Biochemist: The target is the bacterial flagellar protein FlgN: MKSVRGEFVRKLGCLRLELQHLEESLRTNNLSGIEDQSRSIQDLLLDLVKQQRKLTRAEQLSLRPRFASLREDALHSLEVARRILDDSLEAMLVLVKSVQETSGYGRDAQGTSIMVDRKA

The starting minibinder is: MSAFERRLRRLERREEDEDDDEEEVEELRELFPEAIEIFENSDDGSRDLEFIFHLQSVMLGVVRVQKKRAR

Predicted structure:
Amino acid sequence: MKSVRGEFVRKLGCLRLELQHLEESLRTNNLSGIEDQSRSIQDLLLDLVKQQRKLTRAEQLSLRPRFASLREDALHSLEVARRILDDSLEAMLVLVKSVQETSGYGRDAQGTSIMVDRKA
Amino acid sequence: MSAFERRLRRLERREEDEDDDEEEVEELRELFPEAIEIFENSDDGSRDLEFIFHLQSVMLGVVRVQKKRAR
Repeated sequence: MKSVRGEFVRKLGCLRLELQHLEESLRTNNLSGIEDQSRSIQDLLLDLVKQQRKLTRAEQLSLRPRFASLREDALHSLEVARRILDDSLEAMLVLVKSVQETSGYGRDAQGTSIMVDRKA
Repeated sequence: MSAFERRLRRLERREEDEDDDEEEVEELRELFPEAIEIFENSDDGSRDLEFIFHLQSVMLGVVRVQKKRAR
């Protein structure tokens, strides 16, 4: 029978591998890869949270060094995701304005014909 | 309930999409500052998994938004 700590460490290793794959998918803008790794990471995390509660305080403290590199990789990936999210929001706002102009919402919103104005 | 806990419950239920794109974007906006706060305040490492949960939730949301833009 494997110890709870041993099983936790094994799953942390799986999490580290998936985070490394996620970073590669982010660098290559591989959306299906980002989705696949994120779902795998979610499943691992749900399991790890349950197992972490079974660890003693001493065991939890002994495992902190293993989290340090995971945190740094995750932070870098979060910053890339923030940039992607900001770009997506900007594109969505442009699309909403375009739909309003073509769908006949009435022009009471912003009333801006952005592309036409740039010709002046 | 925090935006992280709401997102986590949705993912555990595997709800498919109730796709309101604006609601999804708002939820993602709330997750980012929560993740930064956890990162800055993780004194004993007990919240490291929670920080990685925020990252994962943001990534899935980003994928959904990007796929909808491609259509």

Structural biologist: Every structure and binding outcome here comes from computation, not measurement.

Biochemist: Explain what valine in place of the binder's Ala35 and threonine in place of Ile52 do to predicted binding.

Structural biologist: The starting binder has no reliable pose, so neither residue has known partners. Predicted binding is essentially unchanged, and the pose stays uncertain.

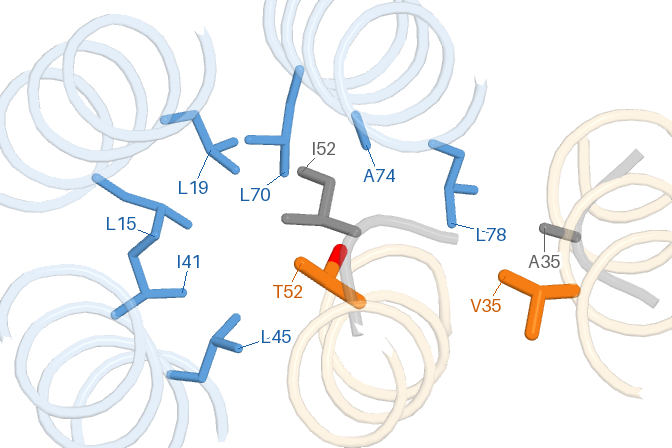
Val35 and Thr52 with target Leu19, Leu45 and Leu78; old side chains are gray, new ones orange and target residues blue. In every panel, a dashed line is a polar contact in that particular model; the text goes by what most predictions agree on, which may be fewer bonds.

Biochemist: Does valine in place of Arg69 push computed affinity up or down?

Structural biologist: Neither direction, the prediction suggests. Removing this charge from helix 3 leaves the binder unplaced.

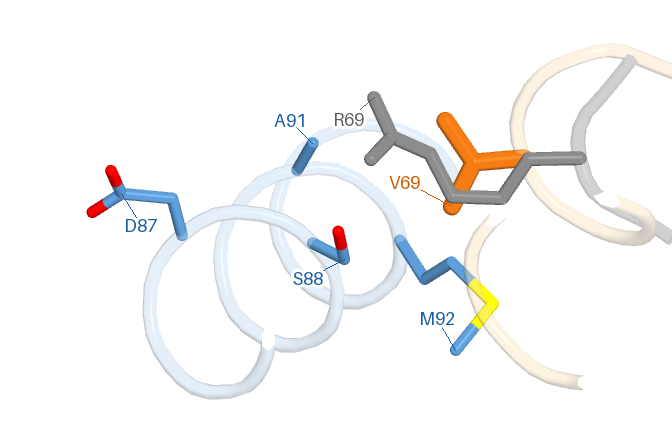
Valine in place of Arg69, with target Ser88 and Met92.

Biochemist: If helix 2 acquires asparagine in place of Arg29, which way is binding expected to move?

Structural biologist: Probably nowhere, according to the model. Neither side chain can be assigned contacts.

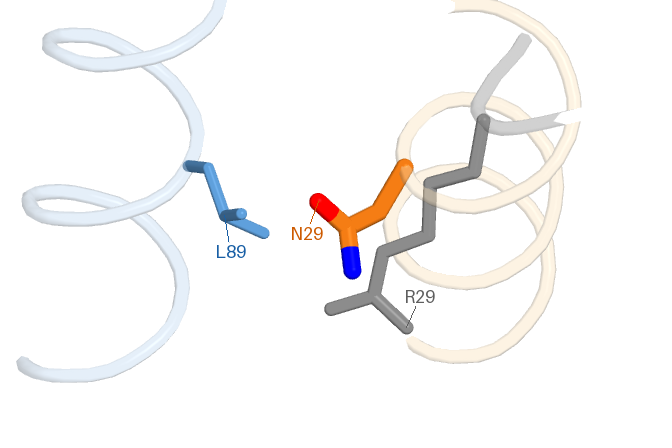
Asparagine in place of Arg29, with target Leu89.

Biochemist: Explain the effect of leucine in place of Phe32, glutamate in place of Leu49, asparagine in place of Phe53 and valine in place of Leu60.

Structural biologist: Computed binding stays about level. Hydrophobic surface is lost, but there may be no settled interface to spoil.

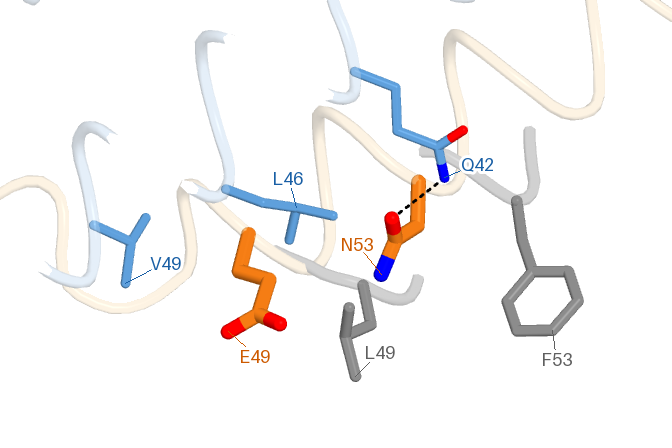
Glu49 and Asn53 with target Gln42, Leu46 and Val49, the old binder overlaid on the new pose.

Biochemist: Is modelled affinity up or down with phenylalanine in place of Arg29, valine in place of Phe53, lysine in place of Leu55 and glutamate in place of Gln56?

Structural biologist: Down, in the prediction. Helix 3 gains two charges, but without a trustworthy pose the cause is unclear.

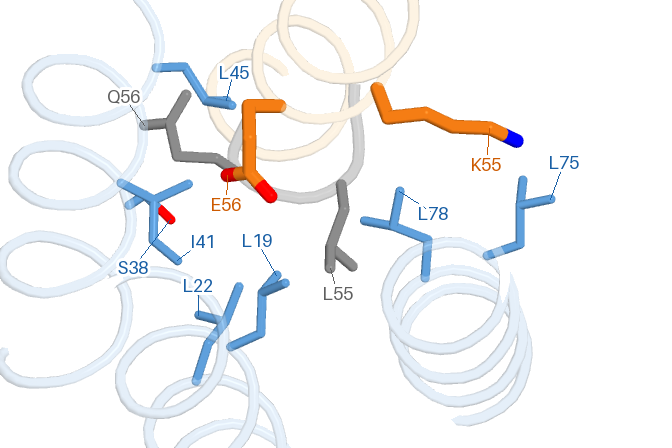
Lys55 and Glu56 with target Leu22, Ser38 and Leu78.

Biochemist: Suppose helix 3 takes aspartate in place of Phe51 and alanine in place of Leu60. Where would predicted binding go?

Structural biologist: Downward, the model says. Losing two large hydrophobic side chains might matter, though no dependable contacts confirm that.

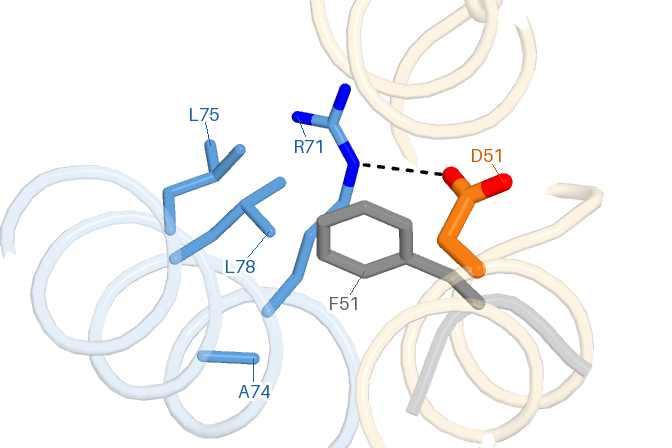
Aspartate in place of Phe51, with target Ala74 and Leu78.

Biochemist: What does methionine in place of Gln66 do?

Structural biologist: The glutamine has no assignable partners, and predicted binding hardly changes. Methionine does settle against target Asn29, Leu31, Ile34 and Ile84, but those contacts bring no clear gain.

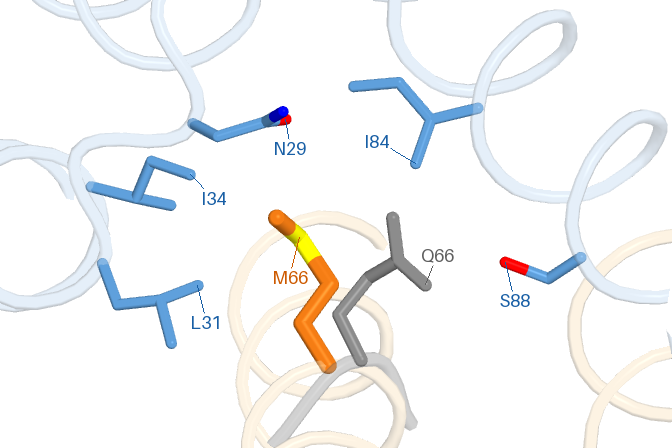
Methionine in place of Gln66, with target Leu31, Ile34 and Ile84.

Biochemist: Do methionine in place of Leu55 and threonine in place of Val65 move predicted affinity up or down?

Structural biologist: Neither, by the computation. These modest helix 3 mutations leave the pose unresolved, and the starting design remains the reference.

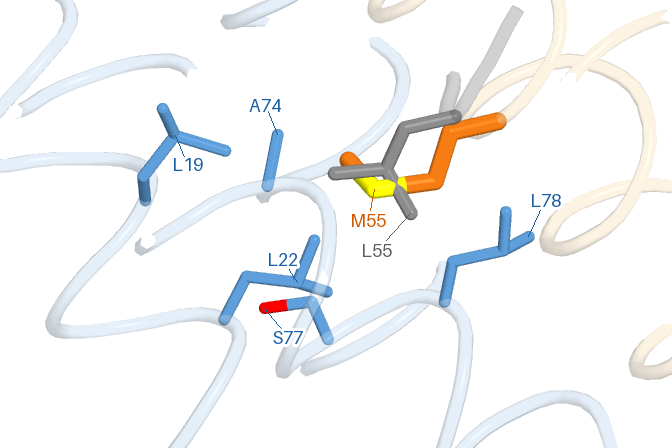
Methionine in place of Leu55, with target Leu22 and Leu78.

Biochemist: If the reference acquires threonine in place of Asp48, early in helix 3, which way would modelled binding move?

Structural biologist: The aspartate has no defined contacts. Predicted binding moves sharply upward, and this variant becomes the reference. The binder now has a definite pose, yet Thr48 only grazes target Phe67 and Arg71. The likely benefit is removing a charge that is costly to bury beside a hydrophobic surface.

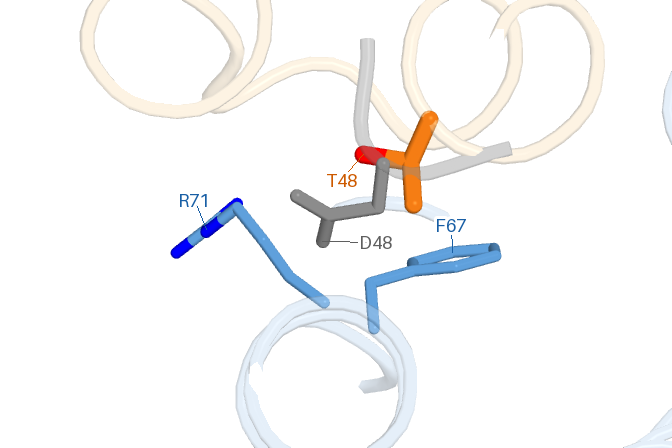
Threonine in place of Asp48, with target Phe67 and Arg71.

Biochemist: Explain the effect of isoleucine in place of Val25, leucine in place of both Ile52 and Phe53, and asparagine in place of Gln56.

Structural biologist: On the target, Val25 touches Leu85, Leu89 and Met92; Ile52 touches Leu19, Leu45 and Ala74; Phe53 covers Gln42, Leu45 and Leu46; and Gln56 hydrogen-bonds to Ser38. Predicted binding is greatly impaired. All four positions lose partners, and binder Arg29 loses its salt bridge to target Asp86. Shape seems to matter even when chemistry is conserved.

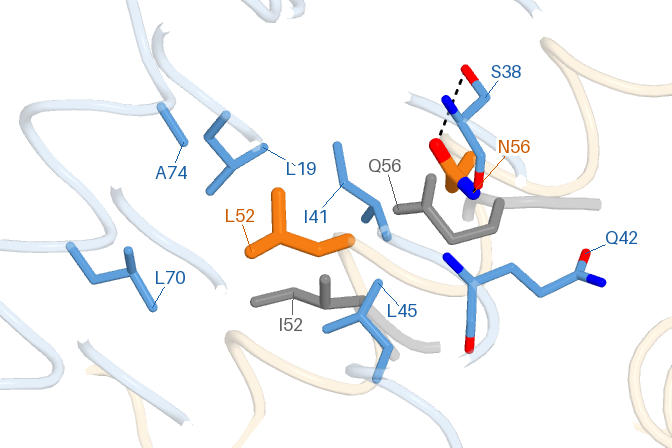
Leu52 and Asn56 with target Leu19, Ser38 and Leu45.

Biochemist: Does valine in place of Phe53, on its own, push predicted affinity up or down?

Structural biologist: That ring spans target Gln42, Leu45 and Leu46, and modelled affinity goes far down. Valine reaches only Leu45. Being short and branched near the backbone, it probably suits both this surface and the helix poorly.

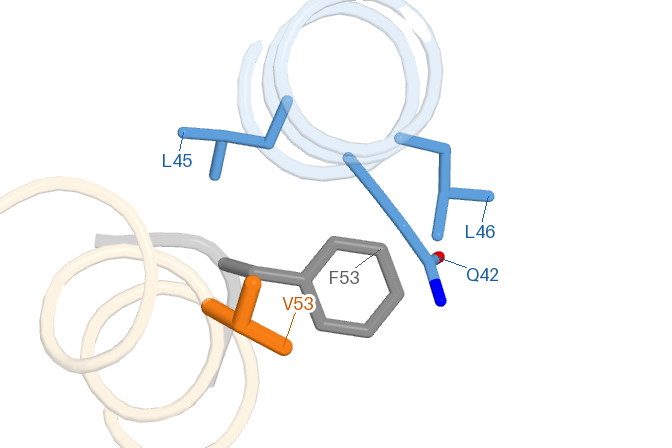
Valine in place of Phe53, with target Gln42, Leu45 and Leu46.

Biochemist: Suppose we have tryptophan in place of Phe39, which lies against target Arg71, Ala74 and Leu75, and methionine in place of Phe53. Where would computed binding go?

Structural biologist: Upward in the model, making this the reference. Trp39 rests on target Arg71 and Leu75 and hydrogen-bonds to the Arg71 backbone, and binder Ser42 also bonds to Arg71. The indole's NH, which phenylalanine lacks, may help, though neither mutation is isolated. Met53 touches only target Leu45, as valine does, so lost contacts alone cannot explain valine's result.

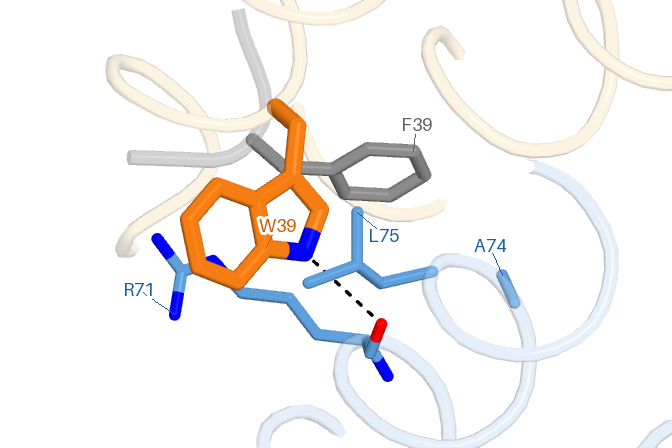
Tryptophan in place of Phe39, with target Arg71, Ala74 and Leu75.

Biochemist: What is the effect of phenylalanine in place of Asp21, valine in place of Trp39, methionine in place of Ile52 and histidine in place of Gln56?

Structural biologist: On the target, Asp21 skims Met92, Trp39 bonds to Arg71, Ile52 meets Leu19 and Leu45, and Gln56 bonds to Ser38. Predicted binding weakens. Phe21 and Met52 add packing and His56 keeps the Ser38 bond, but binder positions 39 and 42 lose hydrogen bonds to Arg71, which may outweigh the gains.

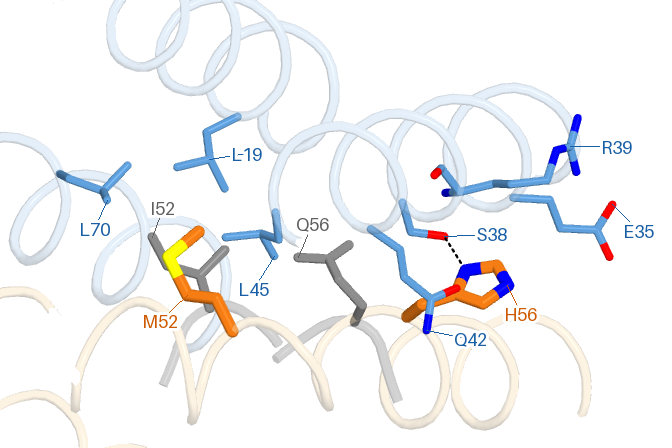
Met52 and His56 with target Leu19, Ser38 and Leu45.

Biochemist: Is predicted affinity up or down with tryptophan in place of both Asp21 and Leu28, tyrosine in place of Gly45 and leucine in place of Ser46?

Structural biologist: Leu28 sits on target Leu85, while the others only brush target Met92, Gln52 or Phe67. Computed affinity is far down. Trp21 and Tyr45 add packing, but Trp28 scarcely reaches Leu85, and binder Trp39 loses a hydrogen bond. The added bulk may unseat helix 2.

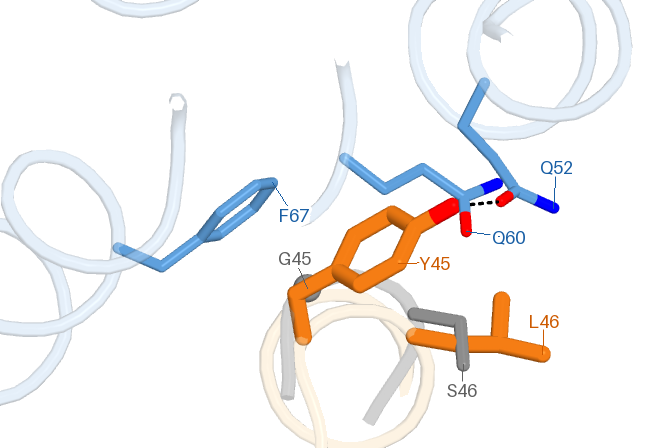
Tyr45 and Leu46 with target Gln52, Gln60 and Phe67.

Biochemist: Imagine leucine in place of Phe32, aspartate in place of both Ser46 and Thr48, and glutamine in place of Arg69. Which way would modelled binding move?

Structural biologist: On the target, Phe32 covers Leu78, Ala81, Arg82 and Leu85, Ser46 grazes Gln52, Thr48 meets Phe67 and Arg71, and Arg69 bonds to Ser88. Predicted binding falls steeply. Leu32 and Gln69 keep those partners, but Asp48 no longer touches Arg71, and binder Trp39 and Ser42 each lose a hydrogen bond to it. I suspect the restored charge at 48, given its earlier effect alone.

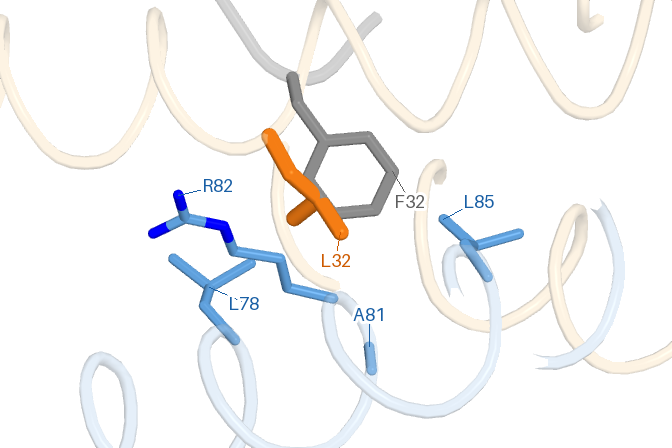
Leucine in place of Phe32, with target Leu78, Ala81, Arg82 and Leu85.

Biochemist: Explain what happens with phenylalanine in place of Leu11, serine in place of Gln56, arginine in place of Lys67 and lysine in place of Arg69.

Structural biologist: Leu11 has no lasting contact, Gln56 and Arg69 hydrogen-bond to target Ser38 and Ser88, and Lys67 pairs with target Glu35. Predicted binding is enhanced, and this becomes the reference. Phe11 stays off the interface, Arg67 keeps the salt bridge, and Lys69 loses its bond. Ser56 bonds to target Gln42, while binder Ile52 and Met53 gain target Leu15 and Gln42 respectively. A smaller residue at 56 may let helix 3 nestle closer, but the credit cannot be divided.

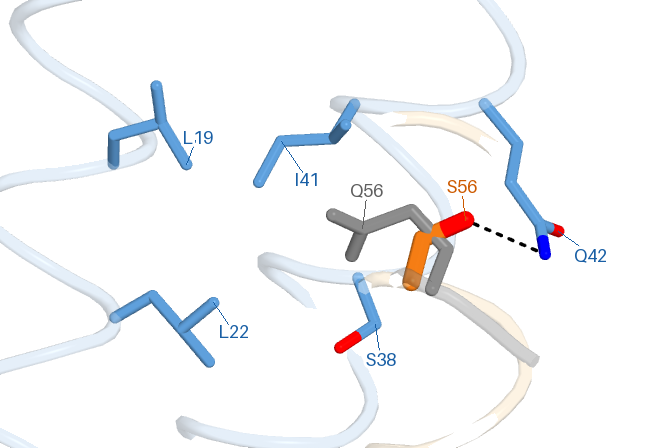
Serine in place of Gln56, with target Ser38, Ile41 and Gln42.

Biochemist: Do phenylalanine in place of Arg9, isoleucine in place of Glu26, glutamine in place of Arg29 and glutamate in place of Phe32 send predicted affinity up or down?

Structural biologist: Arg9 has no stable partner. On the target, Glu26 brushes Leu89, Arg29 pairs with Asp86, and Phe32 covers the patch from Leu78 to Leu85. Modelled affinity drops greatly. The pose shifts, and none of the new residues holds a contact. Putting a charge on that hydrophobic patch while losing the salt bridge probably releases helix 2.

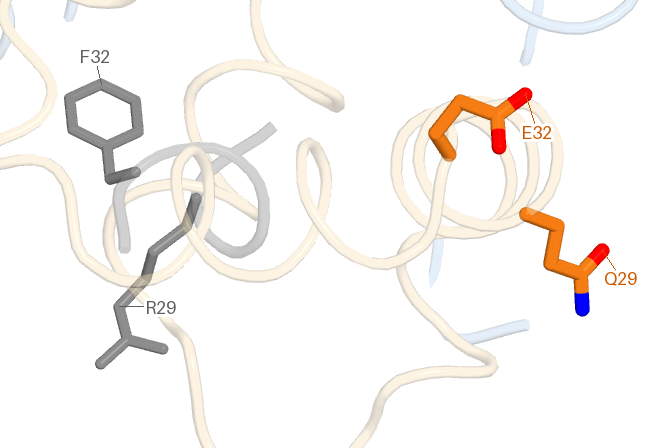
Glu32 and Gln29, with the old binder overlaid on the new pose and no target residue near enough to draw.

Biochemist: Which design is best overall, and what does FlgN want?

Structural biologist: The best carries Phe11, Trp39, Thr48, Met53, Ser56, Arg67 and Lys69, and is predicted to bind far better than the start: MSAFERRLRRFERREEDEDDDEEEVEELRELFPEAIEIWENSDDGSRTLEFIMHLSSVMLGVVRVQRKKAR

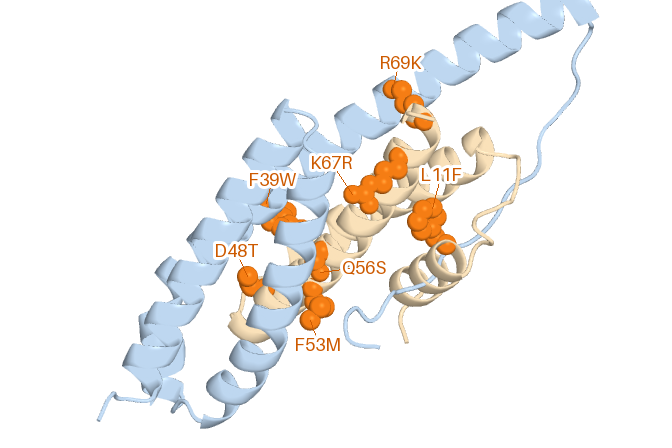
The final complex, with target pale blue, binder pale orange and side chains that differ from the start as orange spheres.

The predictions favor two binder helices with closely fitted hydrophobic faces. In helix 2, Val25, Leu28 and Phe32 cover target Met92, Leu85 and Leu78, and Trp39 combines packing with hydrogen bonding at target Arg71. In helix 3, Leu49, Ile52 and Met53 gather around target Leu45, Phe51 and Leu55 cover target Ala74 and Leu78, and Met59 reaches target Leu22 and Leu26. Positive charges at binder positions 29 and 67 meet target Asp86 and Glu35, and a small polar residue fits at 56.

The clearest predicted preferences, each from a single mutation, are for neutral threonine over aspartate at binder position 48 and against valine at 53. Grouped mutations argue more tentatively against charging the hydrophobic face, shrinking Trp39 or adding bulk at the edges.